Tuning an antibody Fv against a Burkholderiaceae phage protein

The target is a phage protein from Burkholderiaceae, or possibly one domain of it. The antibody starts on a site combining helical residues and acidic loops.

Target sequence: MSLTSLQAEHVAKVYPECRAEMTGYLKGSAQVVIYRQDECGDDVPPYAIRVEGTDFWIDCCATPEDARKRAEMLGLMVLKVQG

Starting Fv: VH: EVQLVQSGAEVKKPGASVKVSCKASGYGSILTSAYWVRQAPGQGLEWIGEIFKNLGIKNFNEKFKSRATLTVDTSTSTAYLELSSLRSEDTAVYYCARFGGKIYWGQGTLVTVSS VL: DIQMTQSPSSLSASVGDRVTITCKASQNIETYLAWFQQKPGKAPKGLIRSASILESGVPSRFSGSGSGTDFTLTISSLQPEDFATYYCQQAYSDESTFGQGTKVEIK

Co-folded model of the target and the binder:
């Protein structure tokens, strides 16, 4: 199963060490949870998209609505939004 | 805040094995993947391998593939590197790391192999 | 595997100097390159991802550029805390590799 154009573009932008893991979750249409994170500096958007059952972040967005749209654009299933 | 805490220093003889642990600590911490790097005294960084348990994927530096075993125990949020058939050239500080949204490094584990 | 060659292996510089470190890949790795800083006795610290994107909290005097095979880390005005060893790392292939390192020393 190959990545969509949007998924490939996303993989190209992430931290290189995450490329293989990101590709795996995108190909698998992973289930995700959106939550407000406060662990990173102010230059990191506050809403993280995390793969369910892991510590892996797909992306971070400014609002929960943006995060949901981003997850859906990447072919991911949003299980819930927290916080 | 999540931290990666590694097991203590080890002294081993050639031919033995060593198992280095790397535990994610912190409230509600989860560890499902880990990266391993080593650094011999006075030398540069050398990538050993990685494990993504939820994906069922392990990737290795070919140099270590026959001697290295990578595991993750998700119930204890602990990753392990086991290196067998140790030689003096394996003397190094061994680091675990996690690159998954945030970057965490363990403090390093010195493994000394001497006869 | 993909070999990463850094130049120079070491350099001496003064506070305020512009420092440039290069990293050359043995094959095209697109932009799947990161830069790390390491001080003696410490774990490495991520500086730059995807060849040019600064990690959170990294001072703006650090910049990265390049794609394909030729990559550059630049420190526009060297500070006392920047004396360290710098490594590039590719993660284009499943077998990741580091460059050999560049030690930046005080002149």
């Amino acid at each position: 199963m190959s990545l969509t154009s949007l998924q490939a573009e996303h993989v190209a932008k992430v931290y290189p060490e995450c490329r293989a893991e990101m590709t795996g979750y995108l190909k698998g249409s992973a289930q995700v949870v959106i939550y407000r994170q406060d662990e990173c500096g102010d230059d990191v958007p506050p809403y993280a998209i995390r793969v369910e059952g892991t510590d892996f972040w797909i992306d971070c967005c400014a609002t929960p609505e943006d995060a949901r749209k981003r997850a859906e654009m990447l072919g991911l299933m949003v299980l819930k939004v927290q916080g | 805040e999540v931290q990666l805490v590694q097991s203590g220093a080890e002294v081993k003889k050639p031919g033995a094995s060593v198992k280095v642990s790397c535990k994610a600590s912190g409230y509600g911490s989860i560890l499902t993947s880990a990266y391993w790097v080593r650094q011999a005294p006075g030398q540069g960084l050398e990538w050993i391998g990685e494990i993504f348990k939820n994906l069922g994927i392990k990737n290795f530096n070919e140099k270590f593939k026959s001697r290295a075993t990578l595991t993750v125990d998700t119930s204890t949020s602990t990753a392990y590197l086991e290196l067998s058939s140790l030689r003096s050239e394996d003397t190094a500080v061994y680091y675990c790391a996690r690159f998954g949204g945030k970057i965490y490094w363990g403090q390093g584990t010195l493994v000394t192999v001497s006869s | 595997d993909i070999q990463m060659t850094q130049s120079p292996s070491s350099l001496s510089a003064s506070v305020g100097d512009r420092v440039t470190i290069t990293c050359k890949a043995s094959q095209n790795i697109e932009t799947y390159l990161a830069w790390f800083q390491q001080k003696p006795g410490k774990a490495p610290k991520g500086l730059i991802r995807s060849a040019s994107i600064l990690e959170s909290g990294v001072p703006s005097r650090f910049s990265g550029s390049g794609s394909g095979t030729d990559f550059t880390l630049t420190i526009s005005s060297l500070q006392p805390e920047d004396f360290a060893t710098y490594y590039c790392q590719q993660a284009y292939s499943d077998e990741s590799t580091f460059g050999q390192g560049t030690k930046v020393e005080i002149k």

All structures and binding effects here are computed, and none is measured. HC and LC mark the antibody's heavy and light chains, while unmarked residues are the target's. Numbering is sequential along each chain.

1. The first round tries HC R98->N/LC Y32->D. The arginine forms salt bridges with E21 and D55, and the tyrosine rests against P16 and R19. Compared with the starting design, the pair produces far looser predicted binding. No reliable pose emerges. Removing a positive charge and adding a negative one probably suits this acidic site poorly, though the effects cannot be separated.

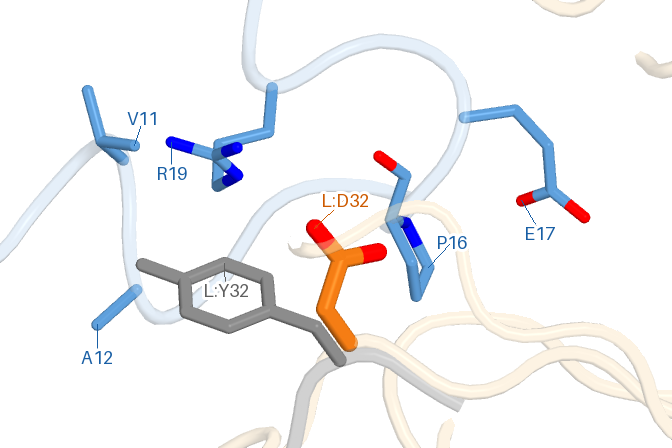
LC Y32->D near V11, A12, P16, E17 and R19, with the old side chain gray, the new one orange and target residues blue. Only one of the repeated predictions is pictured each time, with dashes for its possible hydrogen bonds; the text counts only contacts that most of the models share.

2. LC Y32->R/LC R49->G replaces the same tyrosine and a framework arginine that hydrogen-bonds to the K13 backbone and lies against Y15. The binder is now expected to bind less readily, and its placement is uncertain. Neither charge tried at LC position 32 offers an aromatic face to P16, which may matter, but glycine also removes an entire contacting side chain.

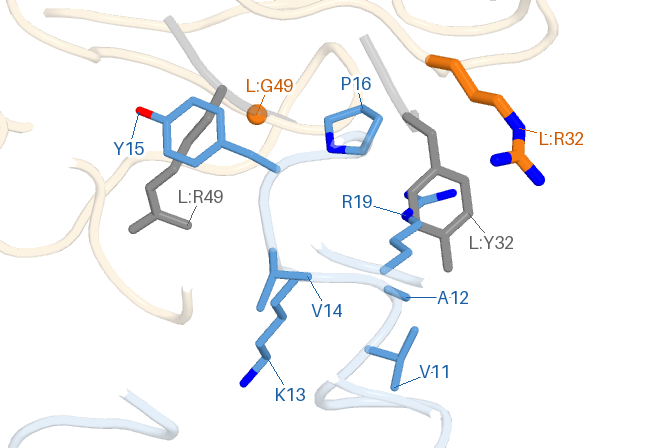
LC Y32->R/LC R49->G beside target residues V11 to P16 and R19.

3. HC L55->T/LC S93->R changes a leucine nestled against E21, G24 and Y25 and a serine that grazes R19. Against the starting design, the variant is predicted to bind more weakly. The pose is unresolved. Threonine may be too short and polar for the leucine's patch, or the new arginine may repel R19.

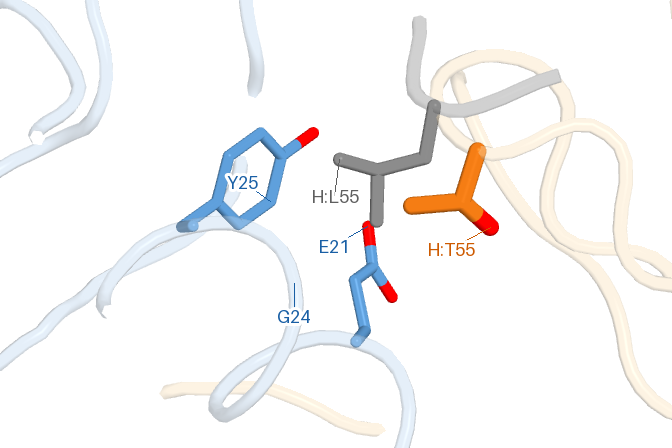
HC L55->T with E21, G24 and Y25.

4. Next comes LC S50->R/LC E55->M. The serine hydrogen-bonds to the K13 and V14 backbone, and the glutamate lies against Y15. According to the prediction, this variant binds worse than the starting design. Arginine bonds to the A12 backbone and covers A12, K13, V14 and P16, but methionine only brushes Y15. HC I103 also leaves Y15, and LC Q89 leaves E17, so the added bulk may disturb neighboring packing.

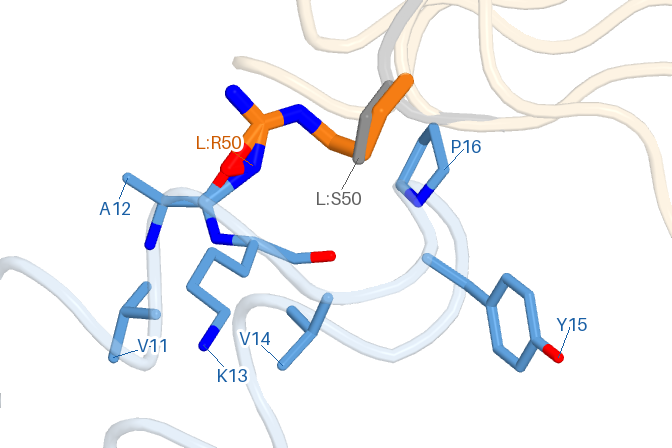
LC S50->R along target residues V11 to P16.

5. HC G101->P/HC I103->S alters CDR-H3, where the glycine skims W57 and the isoleucine contacts Y15. Set against the starting design, its computed binding is superior, making it the best design so far. Proline packs against Y15, V44 and W57, while serine makes no lasting contact. HC T32 gains a bond to the D55 backbone, although LC R49 and LC S50 lose their backbone bonds and LC E55 sits near the like-charged E17. Proline's ring plausibly fills a hydrophobic recess and stiffens the loop, but it is not tested alone.

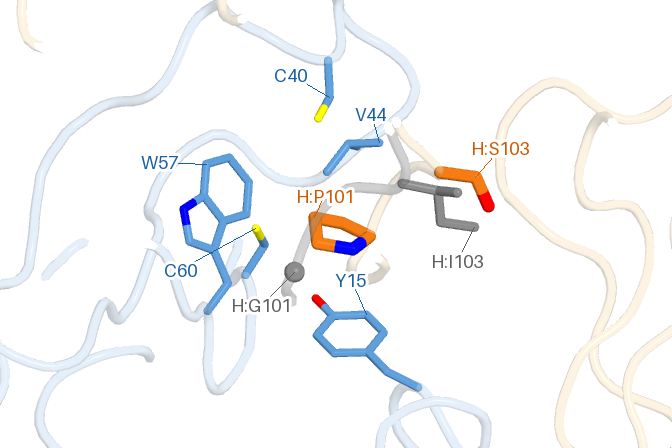
HC G101->P/HC I103->S among Y15, C40, V44, W57 and C60.

6. HC S33->D/LC D94->G removes a serine hydrogen-bonded to E21 and an aspartate paired with R19. This form is predicted to grip far less tightly than the best design so far. It finds no dependable pose. A carboxylate beside E21 and D55 probably meets repulsion, and glycine cannot preserve the salt bridge.

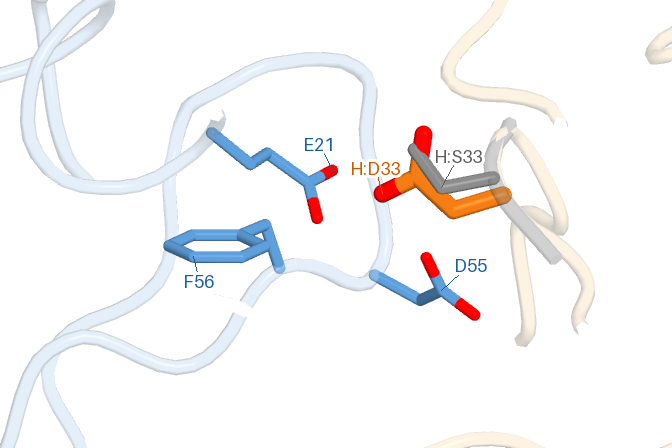
HC S33->D near E21, D55 and F56.

7. In HC E50->Q/HC P101->T, the original glutamate hardly reaches A20, while the proline contacts Y15, V44 and W57. The pair produces far looser modelled binding than the best design so far. Glutamine makes no stable contact, and threonine merely grazes Y15. HC Y35 trades its bond to E21 for contacts with E17, and HC T32 releases the D55 backbone. Losing the proline's packing is a likely contributor.

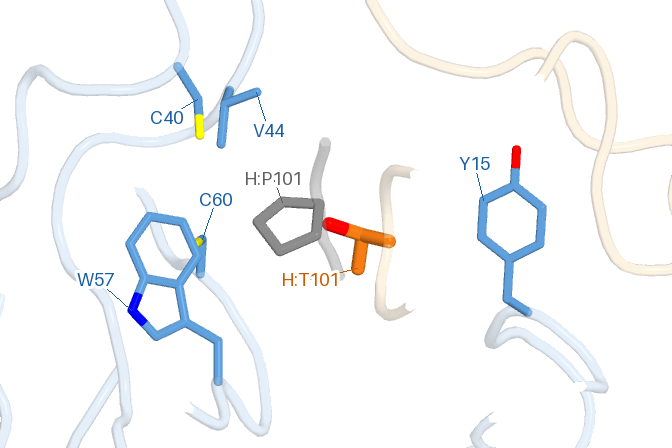
HC P101->T among Y15, C40, V44, W57 and C60.

8. HC L55->V/HC R98->P replaces the leucine on E21, G24 and Y25 and the arginine anchored to D55. The binder is now expected to bind less readily. It adopts a different pose, with valine against the target's Y35 and R50 and proline out of steady contact. Giving up both anchors may be what dislodges it.

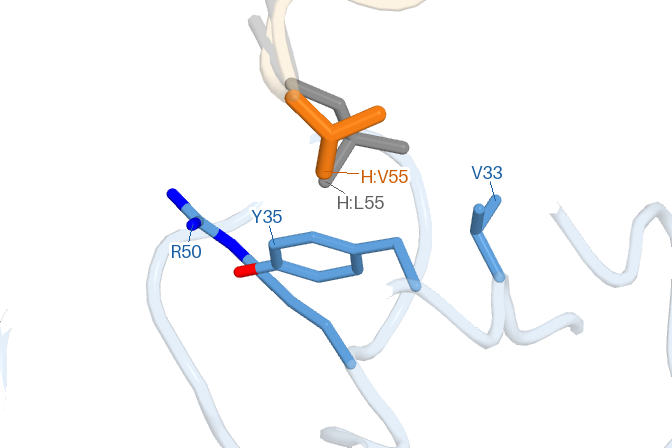
HC L55->V with the target's V33, Y35 and R50.

9. HC S33->G/HC S103->R exchanges the serine bonded to E21 and the serine with no lasting contact. Against the best design so far, the variant is predicted to bind more tightly, and both substitutions carry forward. Arginine lies against Y15 and forms a salt bridge with E17, while glycine just brushes D55. HC I30 shifts from T54 to a backbone bond with D55, and HC Y35 engages E17, though HC T32 loses its D55 backbone bond. Charge pairing is an appealing explanation, but glycine may also help CDR-H1 settle.

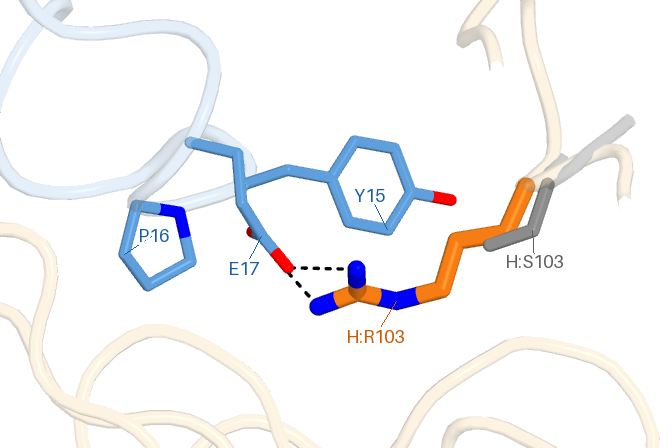
HC S103->R beside Y15, P16 and E17.

10. HC L55->P changes only the leucine that covers E21, G24 and Y25. According to the prediction, it binds worse than the best design so far. Proline loses hold of that patch, although HC N54 now touches Y25. This isolated substitution suggests that leucine's reach matters, consistent with the threonine and valine variants, though proline may also distort the loop.

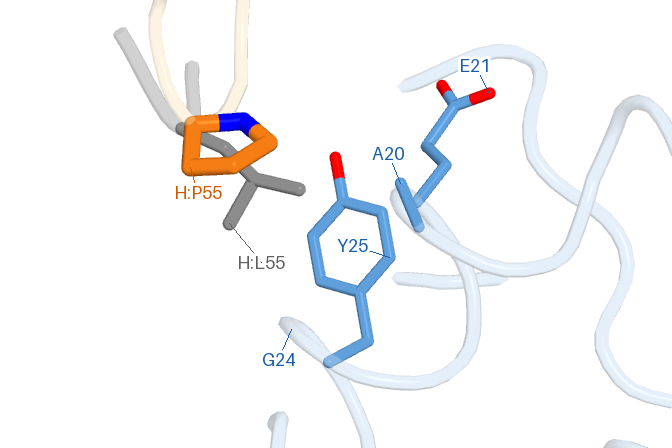
HC L55->P near A20, E21, G24 and Y25.

11. HC K53->P/HC F99->Y replaces a lysine with no persistent contact and a phenylalanine against Y15, E17 and C18. Set against the best design so far, its computed binding is inferior. Tyrosine contacts V14, Y15, C18, F56 and W57, while proline stays clear of the target. HC I30 and HC Y35 lose their bonds to the D55 and E17 backbone, respectively. Either the shifted ring or a constrained CDR-H2 could be responsible.

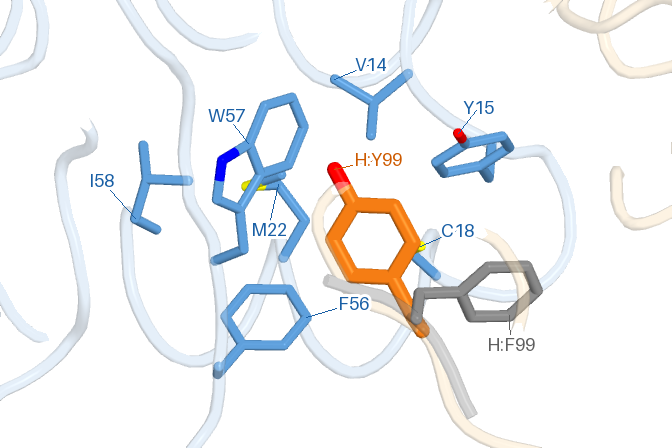
HC F99->Y among V14, Y15, C18, M22, F56, W57 and I58.

12. HC F99->Y/HC P101->A again changes that phenylalanine, along with the proline, which currently touches C40 and W57 and bonds to Y15 through its backbone. This form is predicted to grip about as tightly as the best design so far, and is not kept. Tyrosine contacts E17 and C18, while alanine retains the backbone bond and touches Y15 and W57. HC I30 swaps its D55 backbone bond for packing on T54 and D55. Tyrosine therefore seems tolerable in this setting.

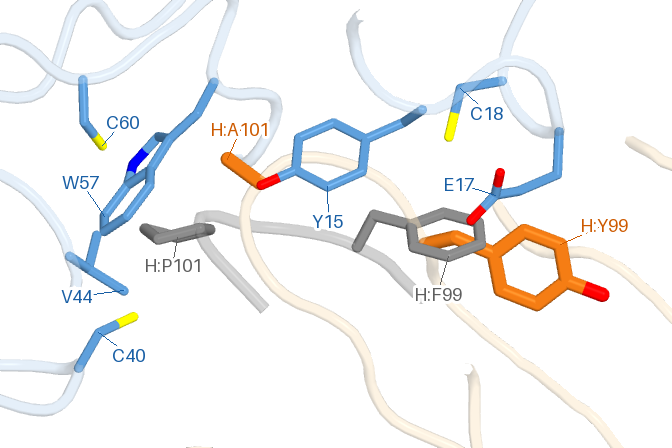
HC F99->Y/HC P101->A with Y15, E17, C18, C40, V44, W57 and C60.

13. LC T31->I replaces a threonine in marginal contact with A12. It produces roughly equivalent predicted binding, so the best design so far stands. Isoleucine does pack against A12, but this small patch apparently offers little reward.

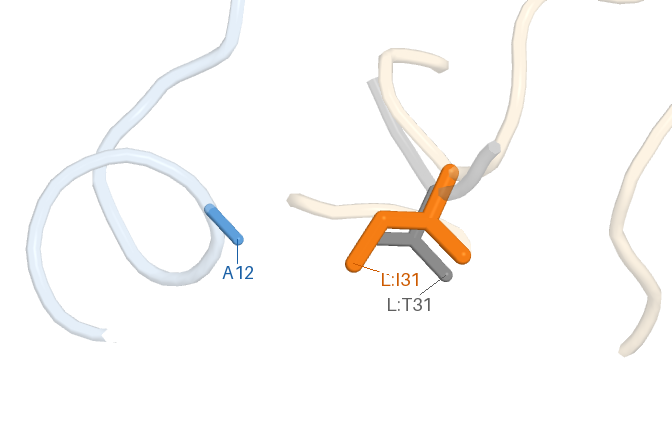
LC T31->I next to A12.

14. HC P101->A/LC T31->I revisits the proline on C40 and W57 and the threonine near A12. The binder is now expected to bind less readily than the best design so far. Alanine keeps the Y15 bond and W57 contact but loses C40, and isoleucine again meets A12. Since isoleucine alone is neutral, suspicion falls on alanine, although the contacts do not clearly explain why round 12 tolerates it.

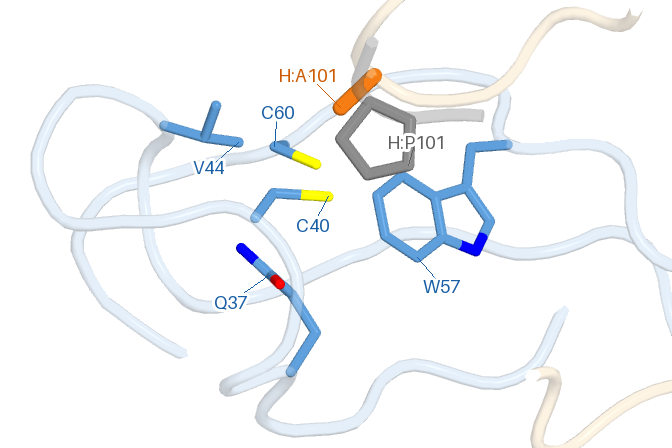
HC P101->A among Q37, C40, V44, W57 and C60.

15. HC G100->T replaces a glycine that only skims Y15 and W57. Against the best design so far, the variant is predicted to bind more tightly, and it is kept. Threonine packs against F56 and hydrogen-bonds to the W57 backbone, while HC P101 loses its bond to Y15. Threonine's combination of methyl and hydroxyl groups probably suits an aromatic surface edged by accessible backbone.

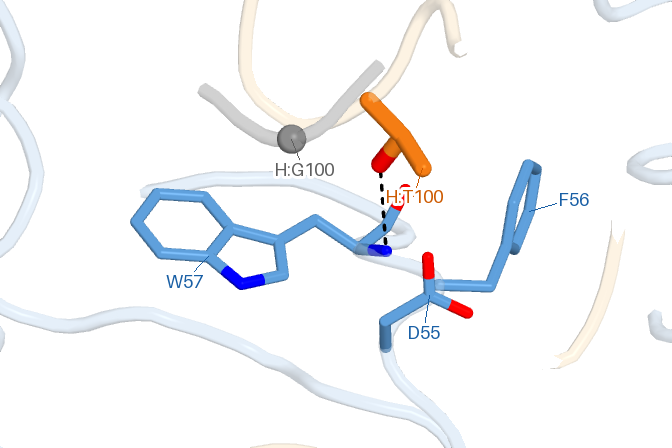
HC G100->T beside D55, F56 and W57.

The overall best design comes from round 15 and carries HC S33->G/HC G100->T/HC G101->P/HC I103->R, with the LC unchanged. Its predicted binding is far better than the starting design's, and its interface is modelled with confidence.

Final Fv: VH: EVQLVQSGAEVKKPGASVKVSCKASGYGSILTGAYWVRQAPGQGLEWIGEIFKNLGIKNFNEKFKSRATLTVDTSTSTAYLELSSLRSEDTAVYYCARFTPKRYWGQGTLVTVSS VL: DIQMTQSPSSLSASVGDRVTITCKASQNIETYLAWFQQKPGKAPKGLIRSASILESGVPSRFSGSGSGTDFTLTISSLQPEDFATYYCQQAYSDESTFGQGTKVEIK

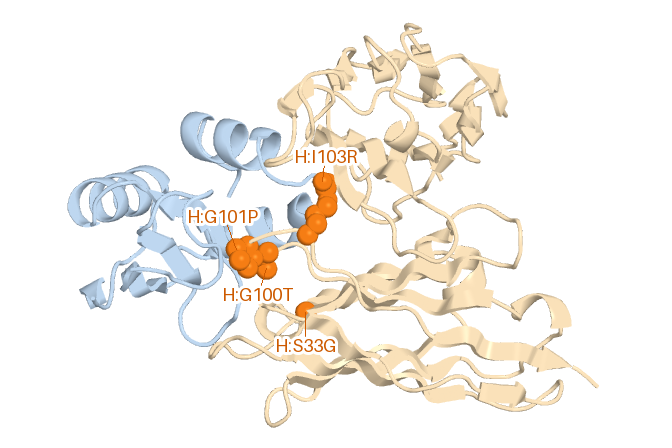
The final complex, with the target pale blue, the binder pale orange and side chains that differ from the start as orange spheres.

For this target, the predictions favor positive side chains facing its acidic residues: HC R98 at E21 and D55, HC K102 at D43, and HC R103 at E17. They favor compact packing around F56 and W57, supplied by HC T100 and HC P101, and a leucine at HC position 55 to reach G24 and Y25. Glycine suits HC position 33, within a CDR-H1 that hydrogen-bonds to D55. In the LC, the favored arrangement keeps aromatic LC Y32 against P16, LC R49 and small, polar LC S50 along the A12 to V14 backbone, and acidic LC D94 opposite R19.

The predictions discourage adding negative charge near the acidic patch, removing salt bridges and shortening HC L55, while extra hydrophobic contact at A12 brings no evident gain. Most of these preferences are inferred from paired substitutions, and the clearest evidence is for HC L55 and HC T100.